Scientist: The target is Prp, a ribosomal-processing cysteine protease from Saccharibacillus, and the binder is a nanobody.

Target sequence: MNSWDEDNPNPFVIRFYYNRKMTLCGFIAQGIIHSAPYGQDIVAAGVSTLVINTVHSLQELTKDKAEAAMTQNYTRCLLLDLQQRNRGSREAAVLLQSFEMGIYSIRNSYGEEHITIEQIQR

Starting nanobody: QVQLQESGGGLVQAGGSLRLSCAASGNRFRFQRYGWYRQAPGKEREFVAAIMSDGGPFYADSVKGRFTISRDNAKNTVYLQMNSLKPEDTAVYYCASIAWDYWGQGTQVTVSS

Modelled complex:
Amino acid sequence: MNSWDEDNPNPFVIRFYYNRKMTLCGFIAQGIIHSAPYGQDIVAAGVSTLVINTVHSLQELTKDKAEAAMTQNYTRCLLLDLQQRNRGSREAAVLLQSFEMGIYSIRNSYGEEHITIEQIQR
Amino acid sequence: QVQLQESGGGLVQAGGSLRLSCAASGNRFRFQRYGWYRQAPGKEREFVAAIMSDGGPFYADSVKGRFTISRDNAKNTVYLQMNSLKPEDTAVYYCASIAWDYWGQGTQVTVSS
Repeated sequence: MNSWDEDNPNPFVIRFYYNRKMTLCGFIAQGIIHSAPYGQDIVAAGVSTLVINTVHSLQELTKDKAEAAMTQNYTRCLLLDLQQRNRGSREAAVLLQSFEMGIYSIRNSYGEEHITIEQIQR
Repeated sequence: QVQLQESGGGLVQAGGSLRLSCAASGNRFRFQRYGWYRQAPGKEREFVAAIMSDGGPFYADSVKGRFTISRDNAKNTVYLQMNSLKPEDTAVYYCASIAWDYWGQGTQVTVSS
């Protein structure tokens, strides 16, 4: 581990939420990625881009109602009809699966120590 | 398209074991979530177990401790090891690619008392 990572009190965690049929219905991303100095952290830039783009794409490109909140170091995006009733568009399913695949790709390629992934059935 | 083929079903006495297999065709096996579902006559299809792309398992409460799901990425195959079988486990068992809603044709499991 890099010694300068010792000052990260809020390490990055992304939680994927699956409904009782194990369909991906959303995520909560929180914390801070410190994989390199500010301005040079391609892991942080890549993850941030995937998070923002996925939330925007769900809102603009699907008819699904996404419950979303974005605050400093916290993003929540959940499709409640998908979570509660397993009802969602194919467009939303594709966007969520693309997001999941992208996050795993970044973690596996660049930063298992920088990205903690949790999988939650609710 | 993904094609799923279940095998390993059959007749077994209560308390016995069976191992179900689900062979998946296609080039996306490693990135997919797979699950086993079951349907008894006159009942709705219910979730049994799922395995995530990284190997993380999930189980319905009714099978926890008795069933184990696993995957072999080299063989593109998902397994369901079913131990301590009960008559209530009698059903057609379906393998599914969860994200894409692709289903196998099912394999019958019958547990006699």

With each chain numbered sequentially, where is the site?

Colleague: It spans the target's loop around Met22, strand residues Tyr18, Gln119 and Gln121, and a helical face bearing Gln97, Glu100 and Tyr104. All the structures and outcomes here come from computation, not measurement.

Scientist: How does Met52 to Phe with Asp54 to Asn, both in CDR2, fare?

Colleague: It ranks far worse than the parent, meaning the best design so far. Met52 lay against target Tyr18, Met22 and Gln119, while Asp54 hydrogen-bonded to target Tyr104 and Gln119. The mutant cannot be placed reliably, so its contacts are unknown.

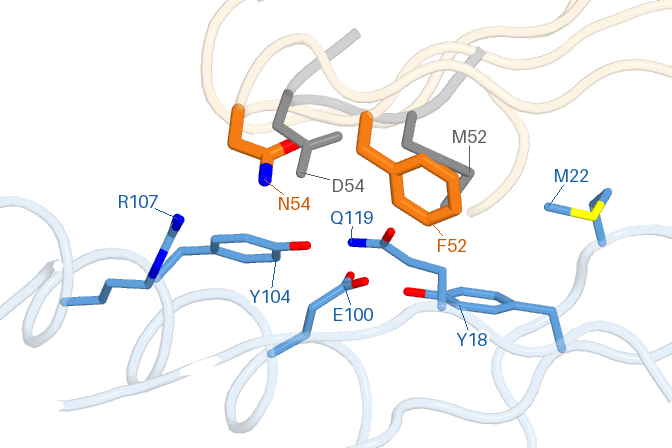
Met52 to Phe and Asp54 to Asn, with old side chains gray, new ones orange and target residues, including Tyr18 and Tyr104, blue. Only one of the repeated predictions is pictured each time, with dashes for its possible hydrogen bonds; the text follows the consensus of the predictions, so the two can differ.

Scientist: And Asp54 to Ala with Phe58 to Tyr, also in CDR2?

Colleague: Far worse, again without a dependable pose. Alanine cannot make aspartate's hydrogen bonds, and tyrosine adds a hydroxyl to a ring that rested on target Met22, Gln119 and Gln121. Either could be responsible.

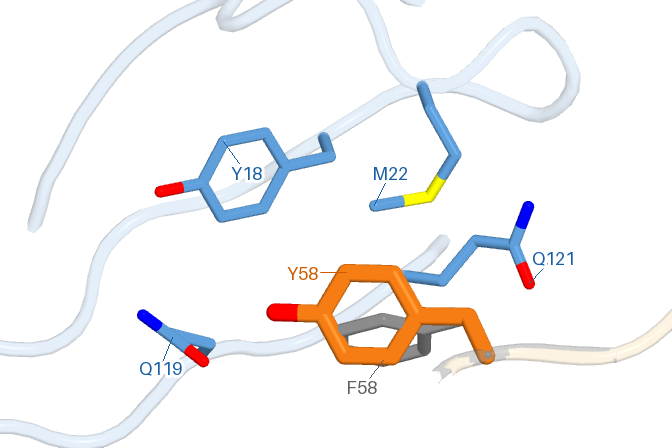
Phe58 to Tyr, overlaid on the parent's pose, near target Met22, Gln119 and Gln121.

Scientist: What about Met52 to Phe alone?

Colleague: That ranks worse, and its placement is uncertain. A rigid ring may fit between target Tyr18 and Met22 less easily than flexible methionine. The earlier pair fell further, suggesting that Asp54 to Asn added its own cost.

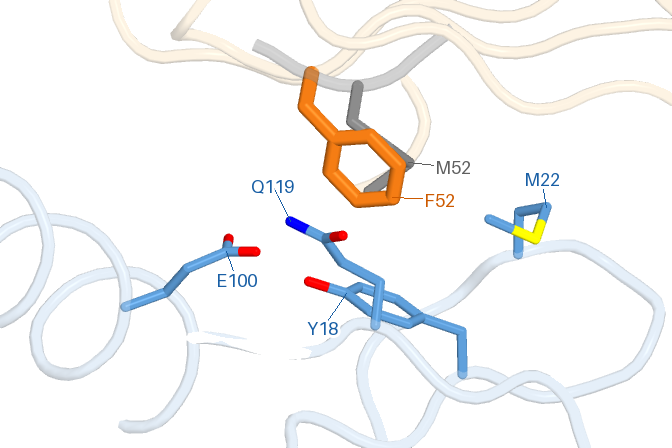
Met52 to Phe beside target Tyr18, Met22 and Gln119.

Scientist: Arg33 to Trp in CDR1, with Met52 to Pro?

Colleague: The mutant ranks far worse and has no trustworthy pose. Tryptophan cannot reproduce Arg33's salt bridge to target Glu100, and proline may distort CDR2, but their effects can't be separated.

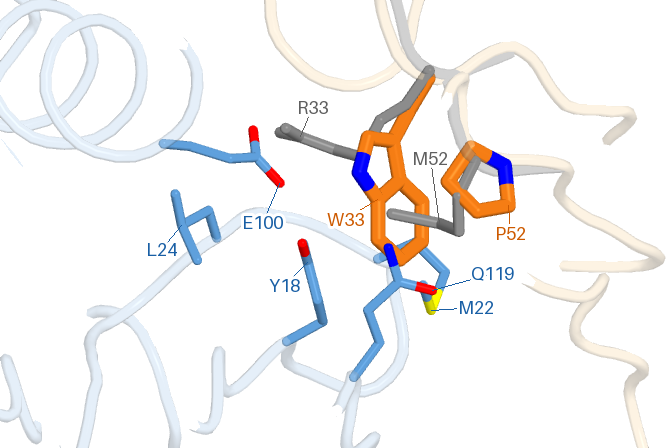
Arg33 to Trp and Met52 to Pro, overlaid on the parent's pose, near target Tyr18 and Glu100.

Scientist: Arg28 to Thr in CDR1, with Gly56 to Asn in CDR2?

Colleague: This ranks better and becomes the parent. Gly56 only grazed target Gln119, whereas asparagine's amide hydrogen-bonds to it. Position 28 has no stable contact either way, and binder Asp54 lets go of target Tyr104. The new bond may help, though neither edit is isolated.

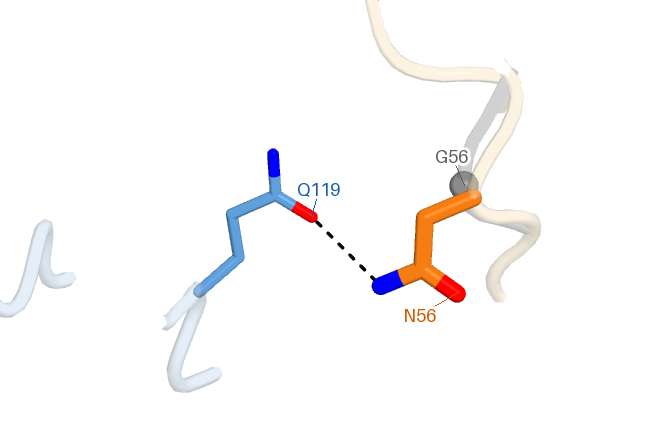
Gly56 to Asn beside target Gln119.

Scientist: What does Phe31 to Leu do in CDR1?

Colleague: It ranks better and is kept. Phenylalanine merely brushed target Asn108, while leucine settles against Met101, Tyr104 and Ser105. The smaller, branched side chain probably fits this helical surface more closely. Binder Ser53 and Asp54 also gain contact with target Tyr104.

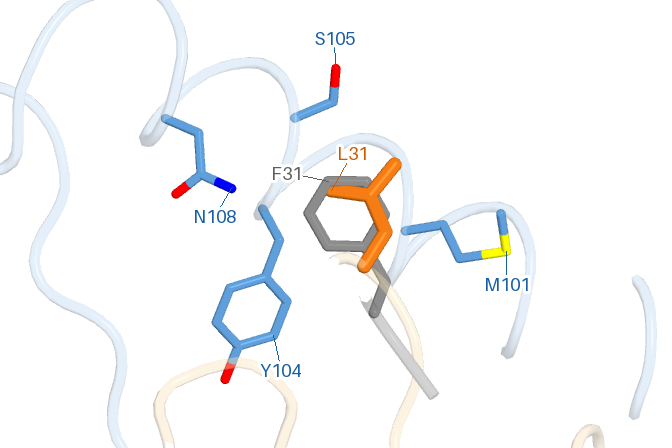
Phe31 to Leu near target Met101, Tyr104, Ser105 and Asn108.

Scientist: And Asp101 to Leu, in CDR3?

Colleague: Better, so it carries forward. Aspartate hardly reached target Arg90, but leucine rests against it, plausibly using arginine's hydrocarbon stem. Binder Trp100 gains a hydrogen bond to the target backbone at Lys21, while binder Arg33 loses one at Met22.

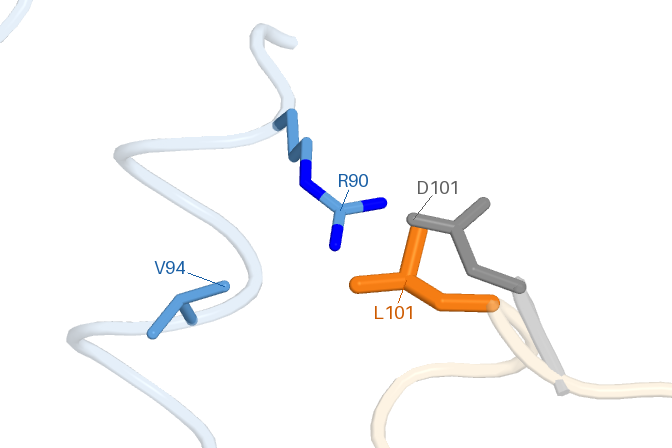
Asp101 to Leu near target Arg90 and Val94.

Scientist: How about Phe58 to Gln?

Colleague: It ranks far worse. Glutamine still meets target Met22 but gives up Gln119 and Gln121. A broad, flat ring seems to span the loop and strand in a way that a slender polar chain cannot.

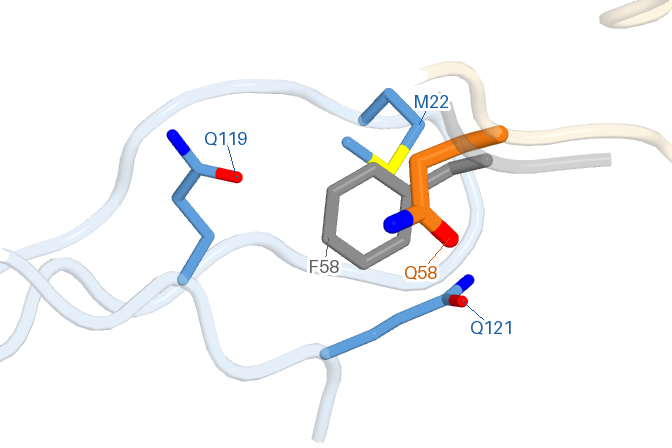
Phe58 to Gln beside target Met22, Gln119 and Gln121.

Scientist: Asp54 to Asn on its own?

Colleague: Worse. In this parent, Asp54 forms a salt bridge with target Arg107. Asparagine keeps the contact with target Tyr104 and the hydrogen bond to Gln119 but loses that bridge, which points to the missing charge.

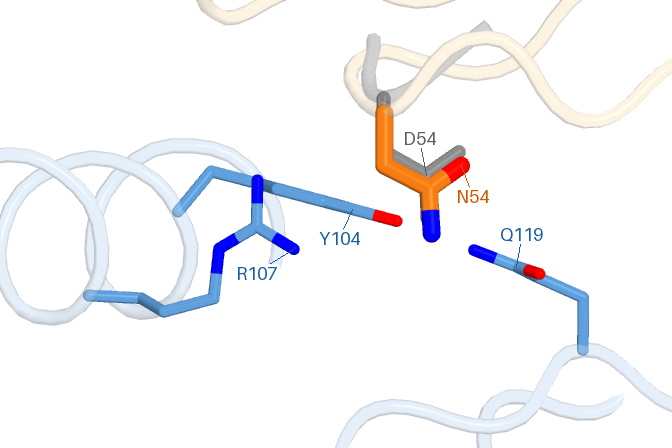
Asp54 to Asn beside target Tyr104, Arg107 and Gln119.

Scientist: What happens with Arg33 to Ser plus Met52 to Phe?

Colleague: The pair ranks far worse. Arg33 lay on target Tyr18, hydrogen-bonded to Gln97 and paired with Glu100's charge; short serine only skims Glu100 and Tyr104. Phe52 keeps methionine's partners, but binder Ala50 loses target Met22 and binder Phe58 loses target Gln119. New contacts elsewhere apparently don't compensate.

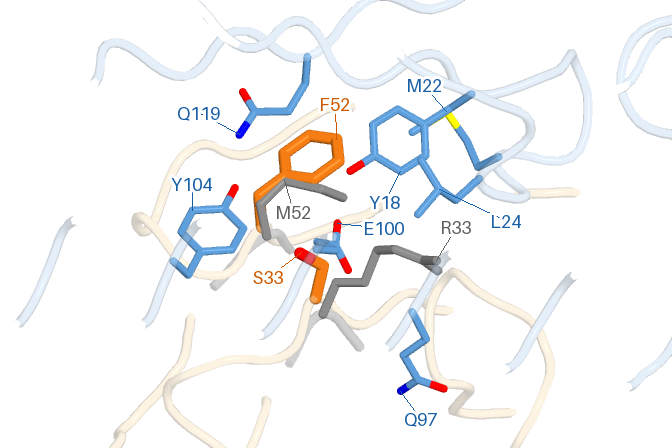
Arg33 to Ser and Met52 to Phe near target Tyr18, Met22, Gln97 and Glu100.

Scientist: Arg33 to Trp together with Phe58 to Ser?

Colleague: Far worse, with no reliable placement. The edits remove both the charge facing target Glu100 and the ring covering target Met22, and either loss could matter.

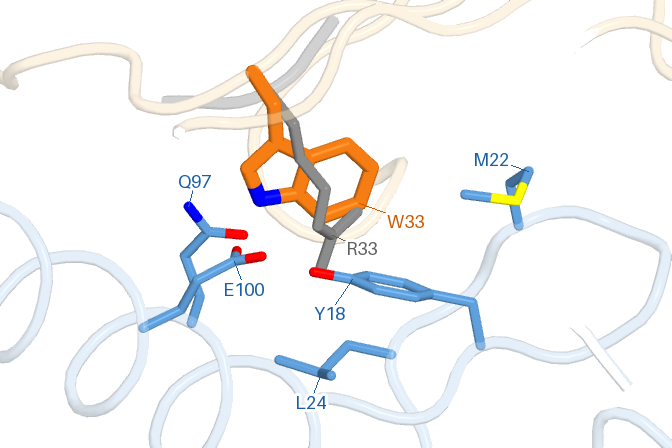
Arg33 to Trp, overlaid on the parent's pose, near target Tyr18, Gln97 and Glu100.

Scientist: And Leu31 to Arg?

Colleague: That mutant ranks worse. Leucine's close fit on the helix gives way to glancing contacts with target Gln97, Met101 and Ser105, and binder Thr28 loses target Met101. A long, charged side chain probably suits this patch poorly.

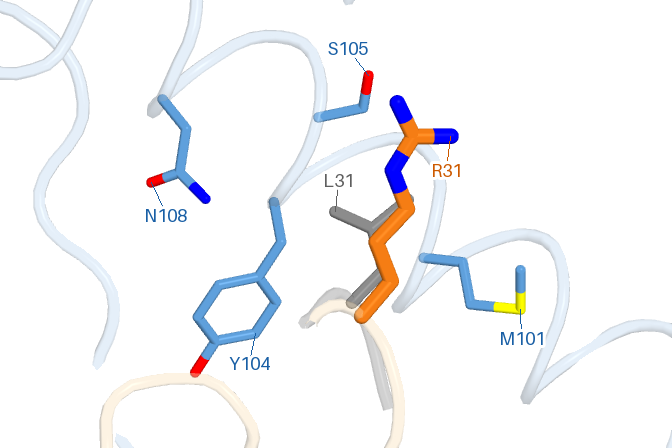
Leu31 to Arg near target Met101, Tyr104 and Ser105.

Scientist: Ala50 to Ser with Asp54 to Glu, both in CDR2?

Colleague: Together they rank far worse. Serine still contacts target Met22, though binder Met52 no longer does. Glutamate hydrogen-bonds to target Tyr104 and Gln119 but lacks the Arg107 salt bridge despite its charge. Its extra length or serine's polarity could be at fault.

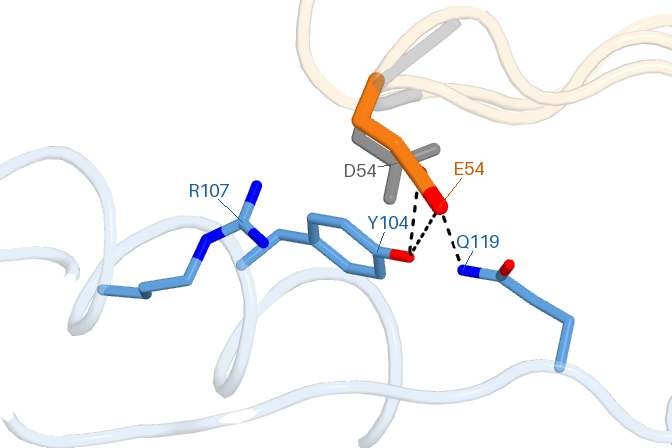
Asp54 to Glu beside target Tyr104, Arg107 and Gln119.

Scientist: What about Arg33 to His, with Trp100 to Gly in CDR3?

Colleague: This ranks far worse. Histidine hydrogen-bonds to target Glu100, without the salt bridge or the bond to Gln97. Binder Trp100 covered target Met22 and Thr23 and hydrogen-bonded to the backbone of Lys21 and Met22; glycine keeps none of that. Both edits plausibly contribute.

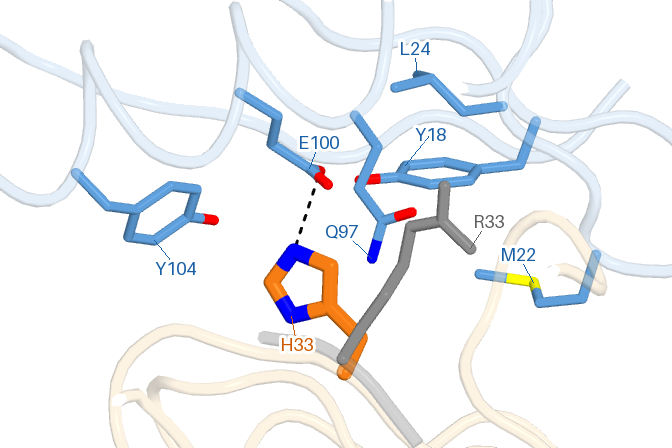
Arg33 to His near target Tyr18, Gln97, Glu100 and Tyr104.

Scientist: Ser53 to Gly in CDR2, with Tyr102 to Trp in CDR3?

Colleague: Worse than the parent. Glycine nearly loses serine's contact with target Tyr104, and neither residue at 102 engages the target steadily. Binder Trp100 trades its bonds to the target backbone for one to Thr23, and binder Arg33 loses its bond to target Gln97, so the cost may be partly indirect.

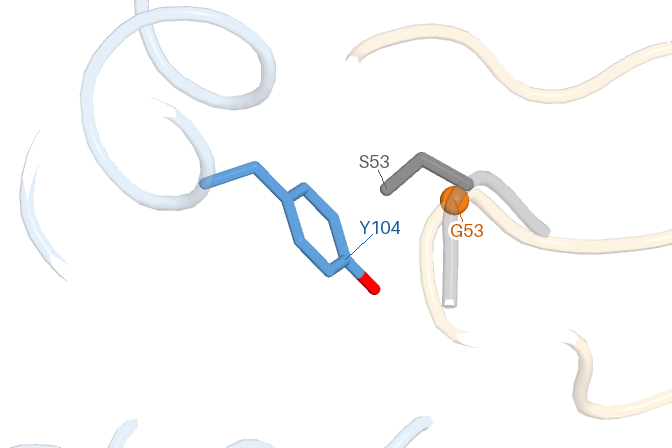
Ser53 to Gly beside target Tyr104.

Scientist: How does Phe58 to Leu do?

Colleague: It ranks far worse. Leucine reaches target Met22 but not Gln119 or Gln121, and binder Ala50 and Met52 both come off Met22. Being hydrophobic is apparently not enough here.

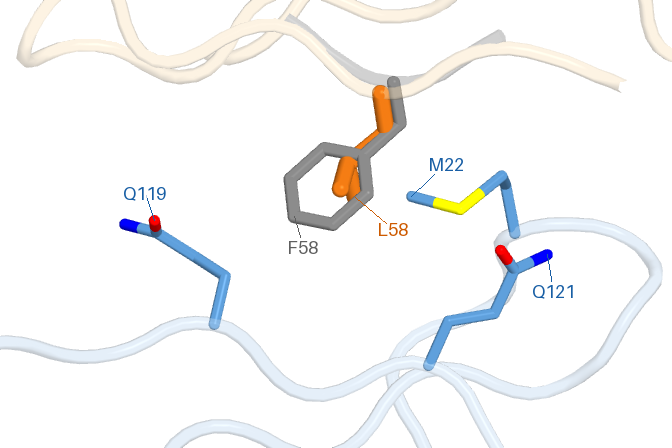
Phe58 to Leu beside target Met22, Gln119 and Gln121.

Scientist: Ser53 to Ala, with Ile98 to Leu in CDR3?

Colleague: The mutant ranks better, and both edits stay. Alanine maintains contact with target Tyr104 without a hydroxyl. Leucine, branching farther from the backbone, lies against target Gln97, which isoleucine only grazed, and binder Ala99 joins it there. That closer fit may explain the gain, though neither edit appears alone.

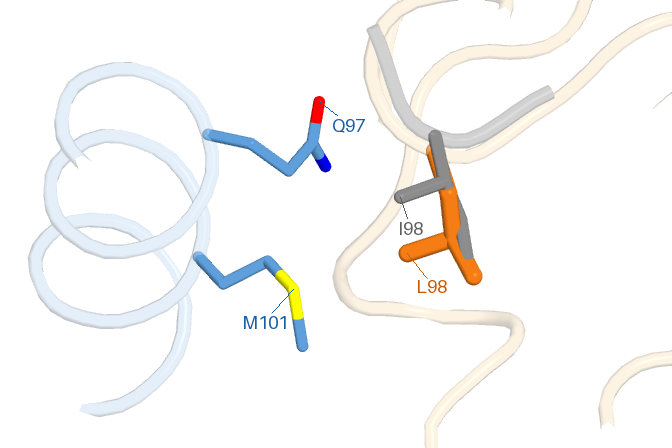
Ile98 to Leu near target Gln97 and Met101.

Scientist: And Phe58 to Asn?

Colleague: It ranks worse. Like glutamine and leucine, asparagine retains only target Met22, again suggesting that the ring's reach matters. Binder Arg33 also exchanges its hydrogen bond to target Gln97 for one to Met22's backbone.

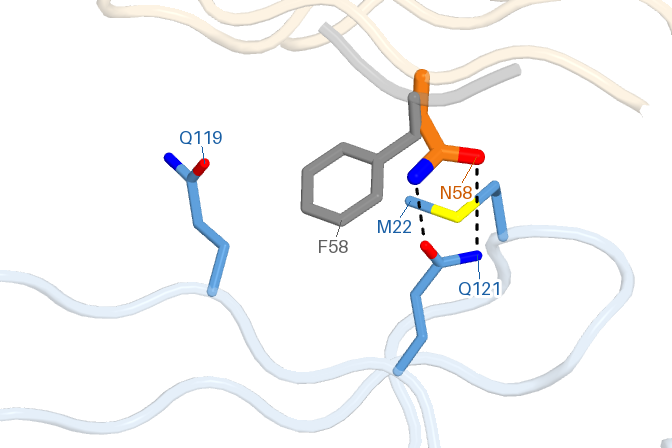
Phe58 to Asn beside target Met22, Gln119 and Gln121.

Scientist: What about Met52 to Phe with Asp54 to Asn on this parent?

Colleague: Worse, so the parent stands. Both positions keep their partners, and this parent shows no salt bridge to target Arg107, so their own contacts don't explain it. Binder Ala50 loses target Met22 and binder Phe58 loses target Gln119, perhaps because the new ring crowds its neighbours.

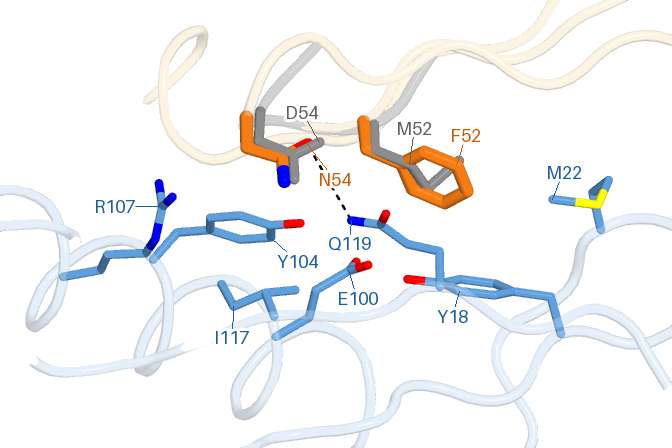
Met52 to Phe and Asp54 to Asn near target Tyr18, Met22, Tyr104 and Gln119.

Scientist: Which design is best overall?

Colleague: The one carrying Arg28 to Thr, Phe31 to Leu, Ser53 to Ala, Gly56 to Asn, Ile98 to Leu and Asp101 to Leu. It ranks far better than the start, and its interface is predicted with confidence.

Its sequence: QVQLQESGGGLVQAGGSLRLSCAASGNTFRLQRYGWYRQAPGKEREFVAAIMADGNPFYADSVKGRFTISRDNAKNTVYLQMNSLKPEDTAVYYCASLAWLYWGQGTQVTVSS

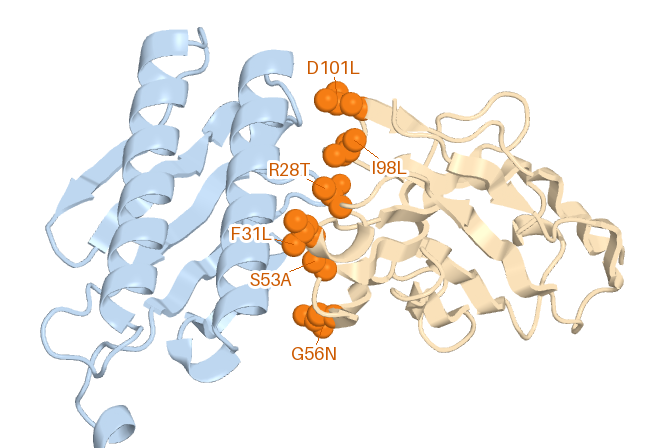
The final complex, with the target pale blue, the binder pale orange and side chains that differ from the start as orange spheres.

Scientist: So what does this target want from a binder?

Colleague: The predictions favor surrounding target Met22 with nonpolar side chains: binder Phe47, Ala50, Met52, Phe58 and Trp100, with Tyr37 and Trp100 hydrogen-bonding to that loop's backbone. They favor a long, positive Arg33 facing target Glu100, although it only ever changes alongside other edits, and short, polar Asp54 and Asn56 bonding to target Gln119.

Along the helical face, they favor leucines: binder Leu31 against target Met101 and Tyr104, binder Leu101 against target Arg90 and, less certainly, binder Leu98 against target Gln97.

They disfavor a smaller, nonaromatic residue at binder position 58, phenylalanine at 52, arginine at 31 and neutral asparagine at 54. The modelled gains come from filling out loose contacts while leaving the side chains around target Met22 intact.